How can a small protein grip a surface that offers exposed backbone, patches of hydrocarbon and scattered charges side by side? Backbone groups need hydrogen-bond partners, nonpolar patches need covering, and every salt bridge competes with water. This was the problem posed by a site on ribosomal RNA small subunit methyltransferase G, approached with a 65-residue minibinder.

Target sequence: MESAQNTLRELFIKYDIPCSAGQRGSLEKYMELVLKKNKHVNLTSIDEPYEFLVKHFLDSAVLLKTAEYENAGKILDLGTGGGFPGVPLAILSPEKNFTLIDSLSKRVRAVEEMTSQVRLSNVEVMHGRAEELAANADFRDRYDMCVSRAVSNFATLVEYCLPFVKKGGFFVAYKSGNFEEELSDAGSATDALKGEFYSARTFDIEGNSRTLIFIRKTEATPDRFPRKAGKALKNPIKDGKREVK

Starting binder: MLRVRIVIRRSRNGYILVIKSPDGFRQTFVIKEKDLDPDYIEEQILERVAEKLDRFLEAYEFYKR

Computed backbone of the complex, before any changes:
């Protein structure tokens, strides 16, 4: 059986993603911690090591192949779950600073413990809902980039994520499959939140595709967003439907 | 020599533009119909295609680094 660290080295070379031996060691340790913790906290459905390396580490890391990410120094990961994409990115980018947010306190405590055990100094893990944190001046309009791999309607993610992003910065959604109709339907949400669709970039990764959707923040988001009471999730802003409040 | 495939198709609110390199690097852009002057739609679509191609080539150059 090929070792996980050796497999990771071959994958990162194949996809031309810089990764030192020390970084591979940290990634392998993080995988071991997640799989151990996953027995008690639901962090991931993936328990096979090769699938983990591909669908969590390599998948997260494709963002390194973008100039927009290279230029970003302060990054928010919304709905981080088991720490993805945020933790792999933080390991691979020690010069950048990351805030990882999840609404489930058990996941936050697990990720905070695991990032401490890997000795990451560039990661802060926080519990909270997007609506509440985005109202806080310490977080609103403070990030060069907000990333999310959360499974949600794209208009919902736009409403949750853009308020955190500085003017000129980006929201980046990790999507797969049929993203184009969902993207088209999110035009009104993007406009209301003062973003513009920049591009979608699709990468082929070990027989799967990963799309990164970039929304550029053009102006400060109006204070009424994100809407309260889970409205972004329950009733996403859709093209041509109704006024948003 | 770099050869790219360009596909443009109609969407509900405008056009979807896909540009793909031979090695599988792919970008998708949107051209919103409401951002186009109705008197000059064809001309403006061509201008947007040229602009998006330039952006694709810059991103592709970075991707290949």
């Amino acid at each position: 059986m090929e070792s996980a660290q050796n497999t990771l080295r071959e994958l990162f070379i194949k996809y031309d993603i810089p990764c030192s031996a020390g970084q591979r060691g940290s990634l392998e340790k993080y995988m071991e911690l997640v799989l151990k913790k996953n027995k008690h906290v639901n962090l991931t459905s993936i328990d096979e090591p090769y699938e983990f390396l591909v669908k969590h580490f390599l998948d997260s890391a494709v963002l390194l192949k973008t100039a927009e990410y290279e230029n970003a120094g302060k990054i928010l990961d919304l709905g981080t779950g088991g720490g993805f994409p945020g933790v792999p990115l933080a390991i691979l980018s020690p010069e950048k600073n990351f805030t990882l947010i999840d609404s489930l306190s058990k996941r936050v405590r697990a990720v905070e413990e695991m990032t401490s055990q890997v000795r990451l100094s560039n990661v802060e893990v926080m519990h909270g809902r997007a609506e509440e944190l985005a109202a806080n001046a310490d977080f609103r309009d403070r990030y060069d980039m907000c990333v999310s791999r959360a499974v949600s309607n794209f208009a919902t993610l736009v409403e949750y994520c853009l308020p955190f992003v500085k003017k000129g910065g980006f929201f980046v959604a990790y999507k797969s499959g049929n993203f184009e109709e969902e993207l088209s339907d999110a035009g009104s949400a993007t406009d209301a939140l003062k973003g513009e669709f920049y591009s979608a970039r699709t990468f082929d990764i070990e027989g799967n595709s990963r799309t990164l959707i970039f929304i550029r923040k053009t102006e400060a988001t109006p204070d009424r967003f994100p809407r309260k009471a889970g409205k972004a999730l329950k009733n996403p802003i859709k093209d041509g439907k109704r006024e948003v409040k | 020599m770099l050869r790219v495939r360009i596909v443009i198709r109609r969407s509900r609110n405008g056009y979807i533009l896909v540009i793909k390199s031979p090695d599988g690097f792919r970008q998708t852009f949107v051209i919103k119909e409401k951002d186009l002057d109705p008197d000059y739609i064809e001309e403006q679509i061509l201008e947007r295609v040229a602009e998006k191609l330039d952006r694709f080539l810059e991103a592709y150059e970075f991707y290949k680094r």

All structures and binding outcomes here were computed, not measured.

At the start, the binder's third strand paired with the target strand running from Phe197 to Phe203, while its helix reached target Lys65 through Glu70. Each design was built on the best so far, the baseline, and compared with it. Mutated positions always belong to the binder.

The first mutation was Arg26Val, in the third strand, where arginine had rested against target Thr202 and made a backbone hydrogen bond with it. The prediction was an improvement in binding, and this became the baseline. Valine kept only the backbone bond. Its β-branched side chain favors strands, so it may have steadied the pairing.

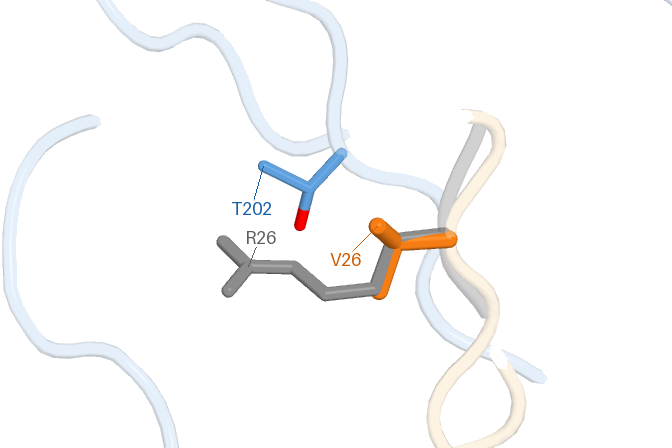
Arg26Val beside target Thr202, with the old side chain gray, the new one orange and target residues blue. These views use one predicted model apiece and draw its polar contacts as dashes; the description keeps to bonds found in a majority of the models.

In Gly24Asp + Arg65Glu, the third-strand glycine had only grazed target Thr202, while the terminal arginine had formed a salt bridge with target Glu70. The pair appeared to impair predicted binding and was dropped. Neither new residue held a contact, and binder Tyr63 lost interactions, although others formed elsewhere. Repulsion from Glu70 was plausible, but the aspartate could also have contributed.

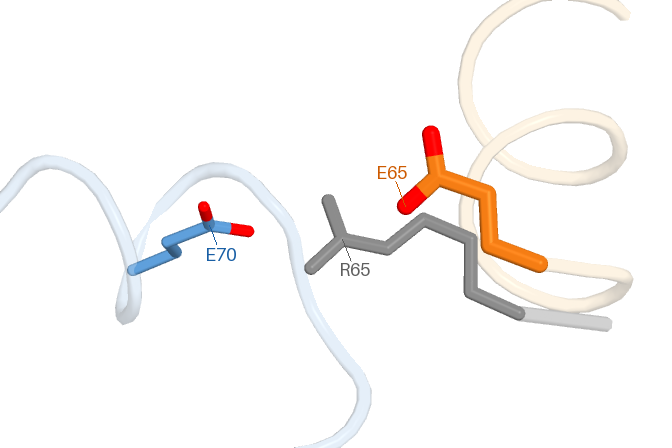
Arg65Glu with target Glu70.

Gln27Tyr + Thr28Leu altered the middle of the third strand. Glutamine had lain against target Arg201; threonine had touched target Phe179 and paired with the Ala200 backbone. Predicted affinity stood far below the baseline, which was retained. Yet the old contacts survived: tyrosine added target Ser199 and a hydrogen bond to Arg201, and leucine reached target Glu180. The contacts did not explain the loss, though the extra bulk may have strained the pairing.

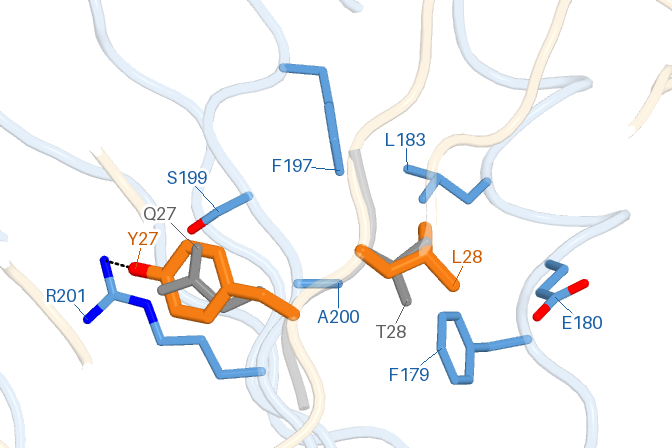
Gln27Tyr + Thr28Leu with target Phe179, Glu180, Ser199, Ala200 and Arg201.

Val26Ile + Tyr63His changed the valine paired with target Thr202 and a helix tyrosine that had touched target Lys65 and Phe203, its backbone hydrogen-bonding to the lysine. Modelled recognition was about equal to the baseline's, so neither was kept. Isoleucine, also β-branched, preserved the backbone bond and leaned on Thr202, while histidine merely brushed target Arg201. New contacts from binder Ser11 and Arg12 may have offset the losses.

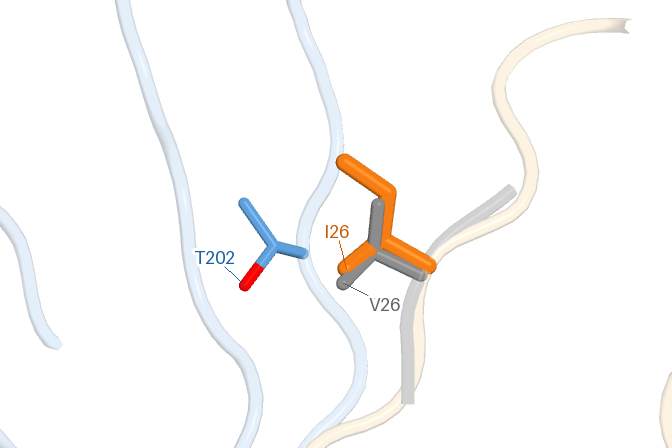
Val26Ile beside target Thr202.

Gln27Met + Lys32Arg replaced the third-strand residues that contacted target Arg201 and bridged to target Asp191, respectively. With both installed, the design was predicted to be a superior binder and became the baseline. Both partners were retained; binder Val30 gained target Leu183, while binder Ile16 left target Glu180. Methionine may have suited the hydrocarbon stem of Arg201, and arginine can engage a carboxylate broadly, but the contributions could not be separated.

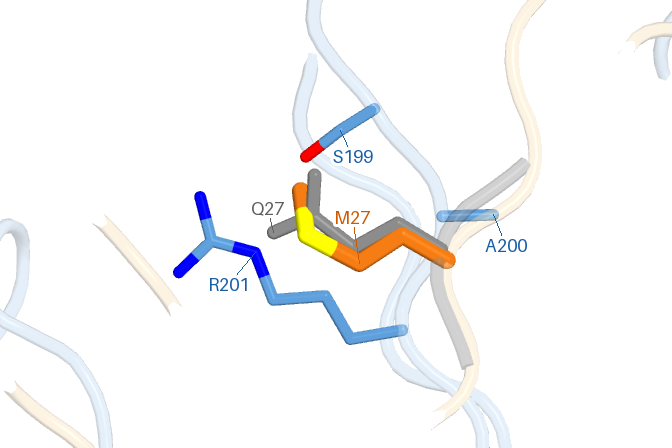
Gln27Met with target Ser199, Ala200 and Arg201.

Thr28Trp + Arg65His exchanged the threonine beside target Phe179 and Ala200 and the arginine bridging to target Glu70. This variant was expected to bind more loosely and was set aside. Tryptophan added contact with target Glu180 and a hydrogen bond to Thr202, but histidine lost the bridge and binder Val30 lost Leu183. Either crowding at position 28 or the missing charge could have been responsible.

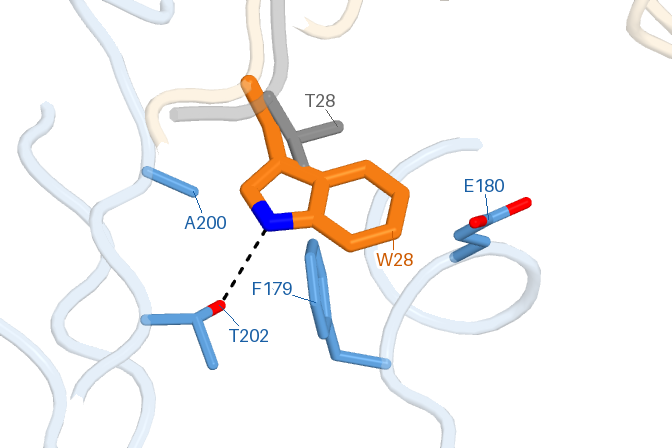
Thr28Trp with target Phe179, Glu180, Ala200 and Thr202.

In Arg12Lys + Phe62Asn, the loop arginine had bridged to target Asp185, and the helix phenylalanine had covered target Lys65, Thr66, Ala67 and Glu70. A large decline in binding was predicted, and the baseline stayed. Lysine scarcely reached target Glu181 and Asp185, and asparagine retained only Ala67. A small polar amide was probably a poor substitute for a broad ring, although the lost bridge was also a suspect.

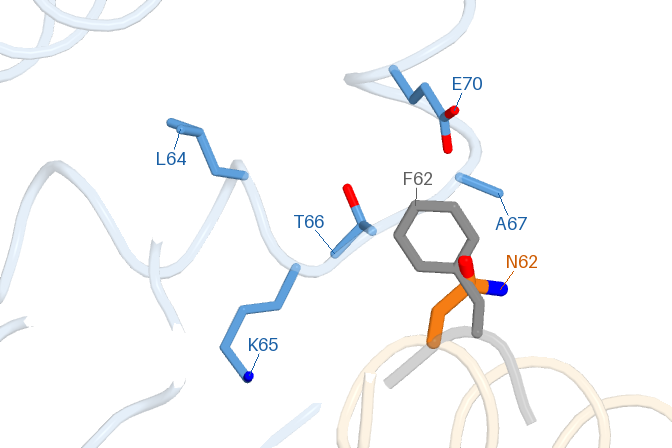
Phe62Asn with target residues Leu64 to Ala67 and Glu70.

Phe25Tyr + Tyr40Lys involved a third-strand residue and a loop residue, neither in lasting contact with the target. The pair appeared to improve predicted binding and was carried forward. Tyr25 now lay against target Phe203, while Lys40 remained unengaged. The aromatic contact offered a likely explanation, but an indirect effect of the lysine could not be excluded.

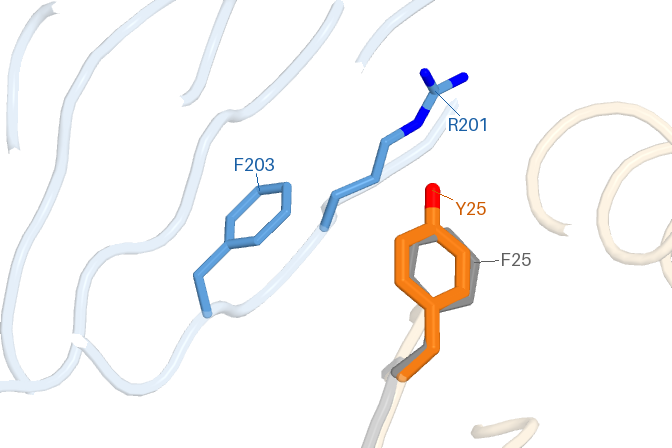
Phe25Tyr with target Arg201 and Phe203.

Arg12Lys + Gln44Glu combined the arginine bridging to target Asp185 with a helix glutamine that had no target partner. Computed affinity stood roughly level with the baseline, which remained. Neither new residue engaged the target. The bridge therefore seemed dispensable, pointing to Phe62Asn as the main cause of the earlier large decline.

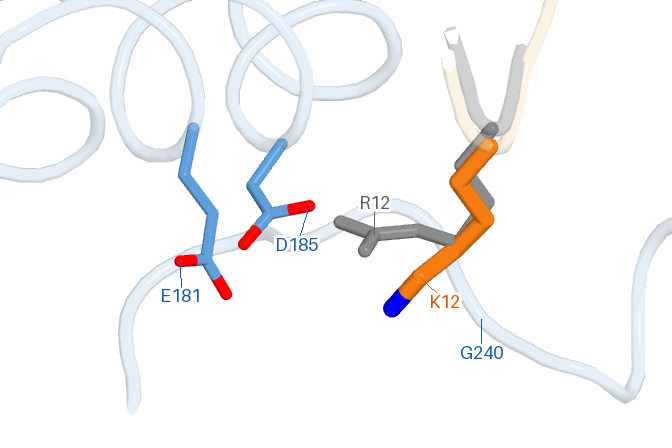
Arg12Lys with target Glu181, Asp185 and Gly240.

Val30Leu lengthened a third-strand side chain that had touched target Leu183 and Phe197. Predicted recognition was essentially equal to the baseline's, and valine stayed. Leucine held Phe197 but lost Leu183, suggesting that this nonpolar patch tolerated a modest change in aliphatic shape.

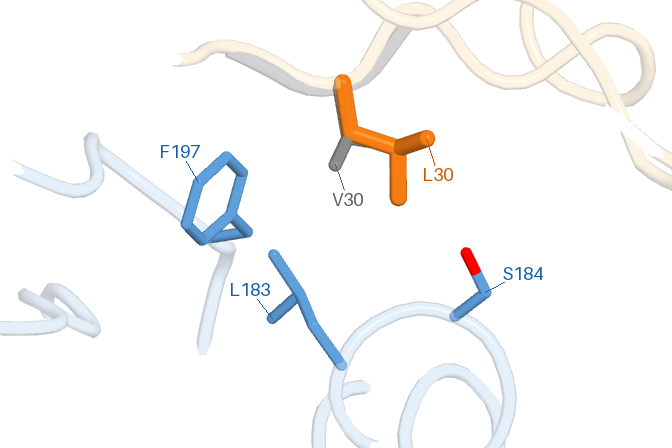
Val30Leu with target Leu183, Ser184 and Phe197.

Pro22Ala + Glu58Asp changed a loop residue and a helix residue, both without persistent target contacts. With these installed, the model indicated an equivalent binder, and they were not kept. The replacements also made no lasting contact, which probably explained the indifference.

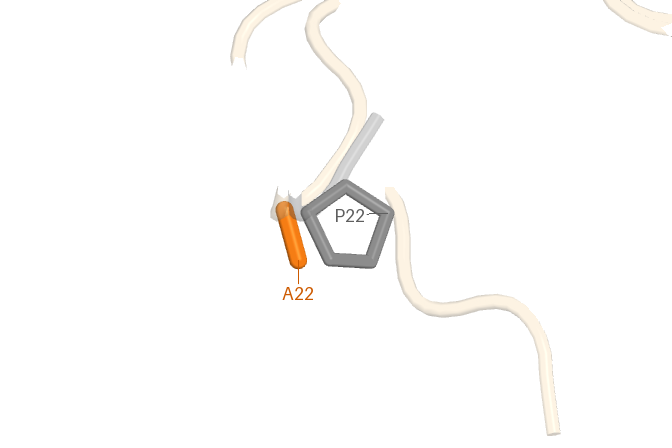
Pro22Ala, with no target residue near enough to draw.

Phe29Glu + Val30Phe altered third-strand neighbors that had rested on target Ser199 and on target Leu183 and Phe197, respectively. The variant was expected to bind more loosely and was discarded. Glutamate now touched Phe197, the new ring shifted to Leu183 and Ser184, and binder Met27 picked up Ser199. A carboxylate beside an aromatic surface, or an oversized ring at position 30, may have spoiled the fit.

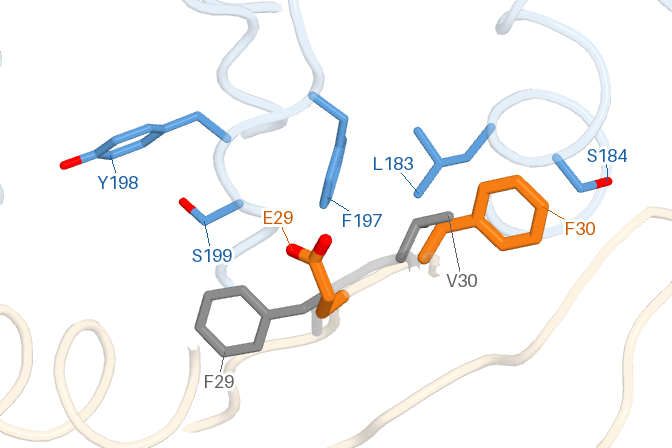
Phe29Glu + Val30Phe with target Leu183, Ser184, Phe197 and Ser199.

Leu46Ala shortened a helix residue that had no regular contact with the target. The prediction was no appreciable shift in binding, so leucine stayed. Alanine likewise lacked a partner, and the interface apparently did not depend on bulk here.

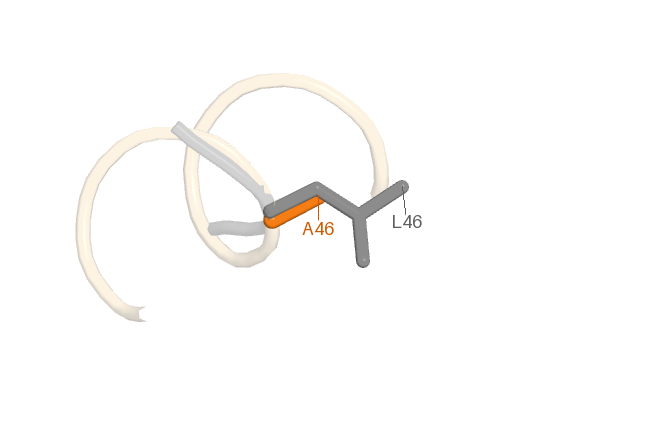
Leu46Ala, with no target residue within drawing distance.

Arg9Lys + Tyr63Phe changed a first-strand arginine bridging to target Glu180 and the tyrosine against target Lys65 and Phe203. The pair appeared to have little effect on predicted binding and was not adopted. All those interactions persisted, including the backbone bond to Lys65, suggesting that either cation served and the hydroxyl was unnecessary.

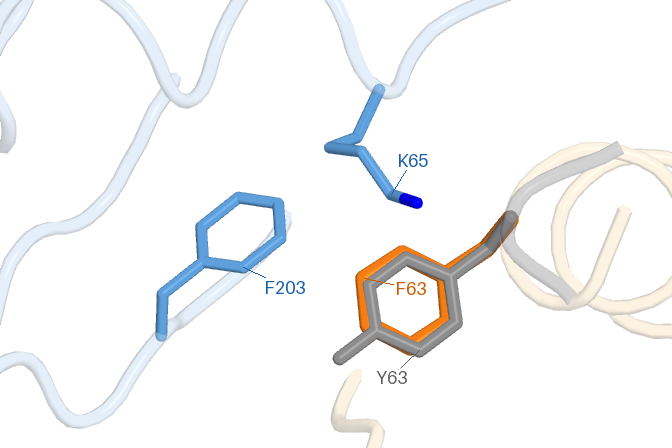
Tyr63Phe with target Lys65 and Phe203.

Arg12Lys + Val30Leu revisited the bridge to target Asp185 and the contacts with target Leu183 and Phe197. Predicted affinity stood about level with the baseline, which was retained. Lysine only skimmed Asp185, while leucine this time touched both nonpolar partners, consistent with the tolerance seen earlier.

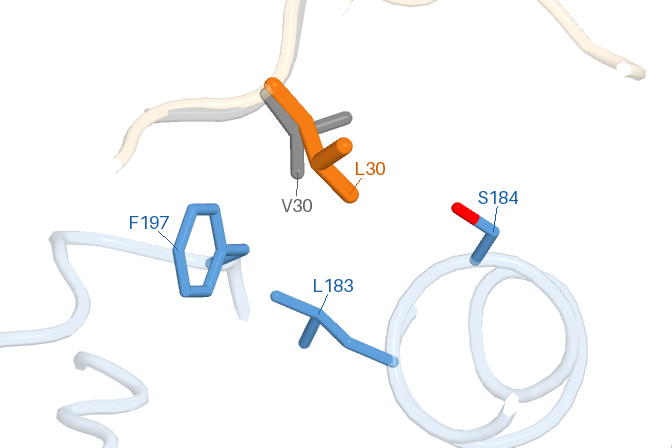
Val30Leu alongside target Leu183, Ser184 and Phe197.

The best design overall carried Phe25Tyr + Arg26Val + Gln27Met + Lys32Arg + Tyr40Lys. It was predicted to bind far better than the starting binder, with a confidently modelled interface.

Final binder: MLRVRIVIRRSRNGYILVIKSPDGYVMTFVIREKDLDPDKIEEQILERVAEKLDRFLEAYEFYKR

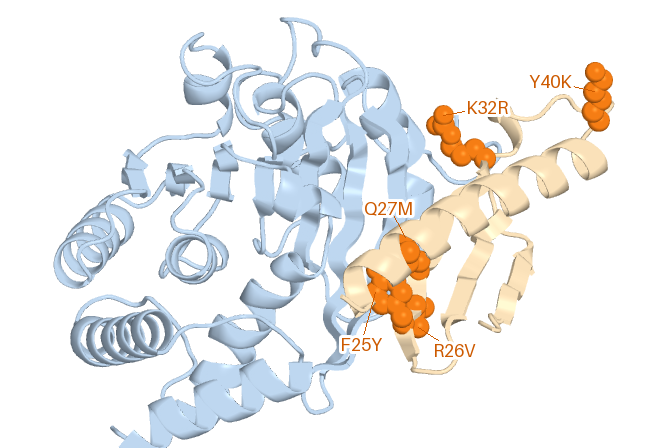
The final complex, with the target pale blue, the binder pale orange and side chains differing from the start as orange spheres.

For this target, the predictions favored a well-paired strand, with binder positions 26 and 28 hydrogen-bonded to the backbone of target Thr202 and Ala200. They preferred valine over arginine at 26, the clearest isolated gain, and accepted valine or leucine at 30 against target Leu183 and Phe197. Tyr25 against target Phe203 and Met27 against target Arg201 were favored too, though each arrived with a second mutation. In the helix, the ring at 62 seemed important for covering target Lys65 to Glu70, while 63 was more forgiving.

Cations at binder 9, 32 and 34 complemented target Glu180 and Asp191, whereas arginine at 12 seemed optional. Both designs replacing Arg65 fared worse, but its bridge was absent from the final model, leaving its value uncertain. The predictions argued against a small polar residue at 62 and, on the evidence of paired mutations only, against bulky groups at 28, tyrosine at 27, and glutamate at 29 beside phenylalanine at 30.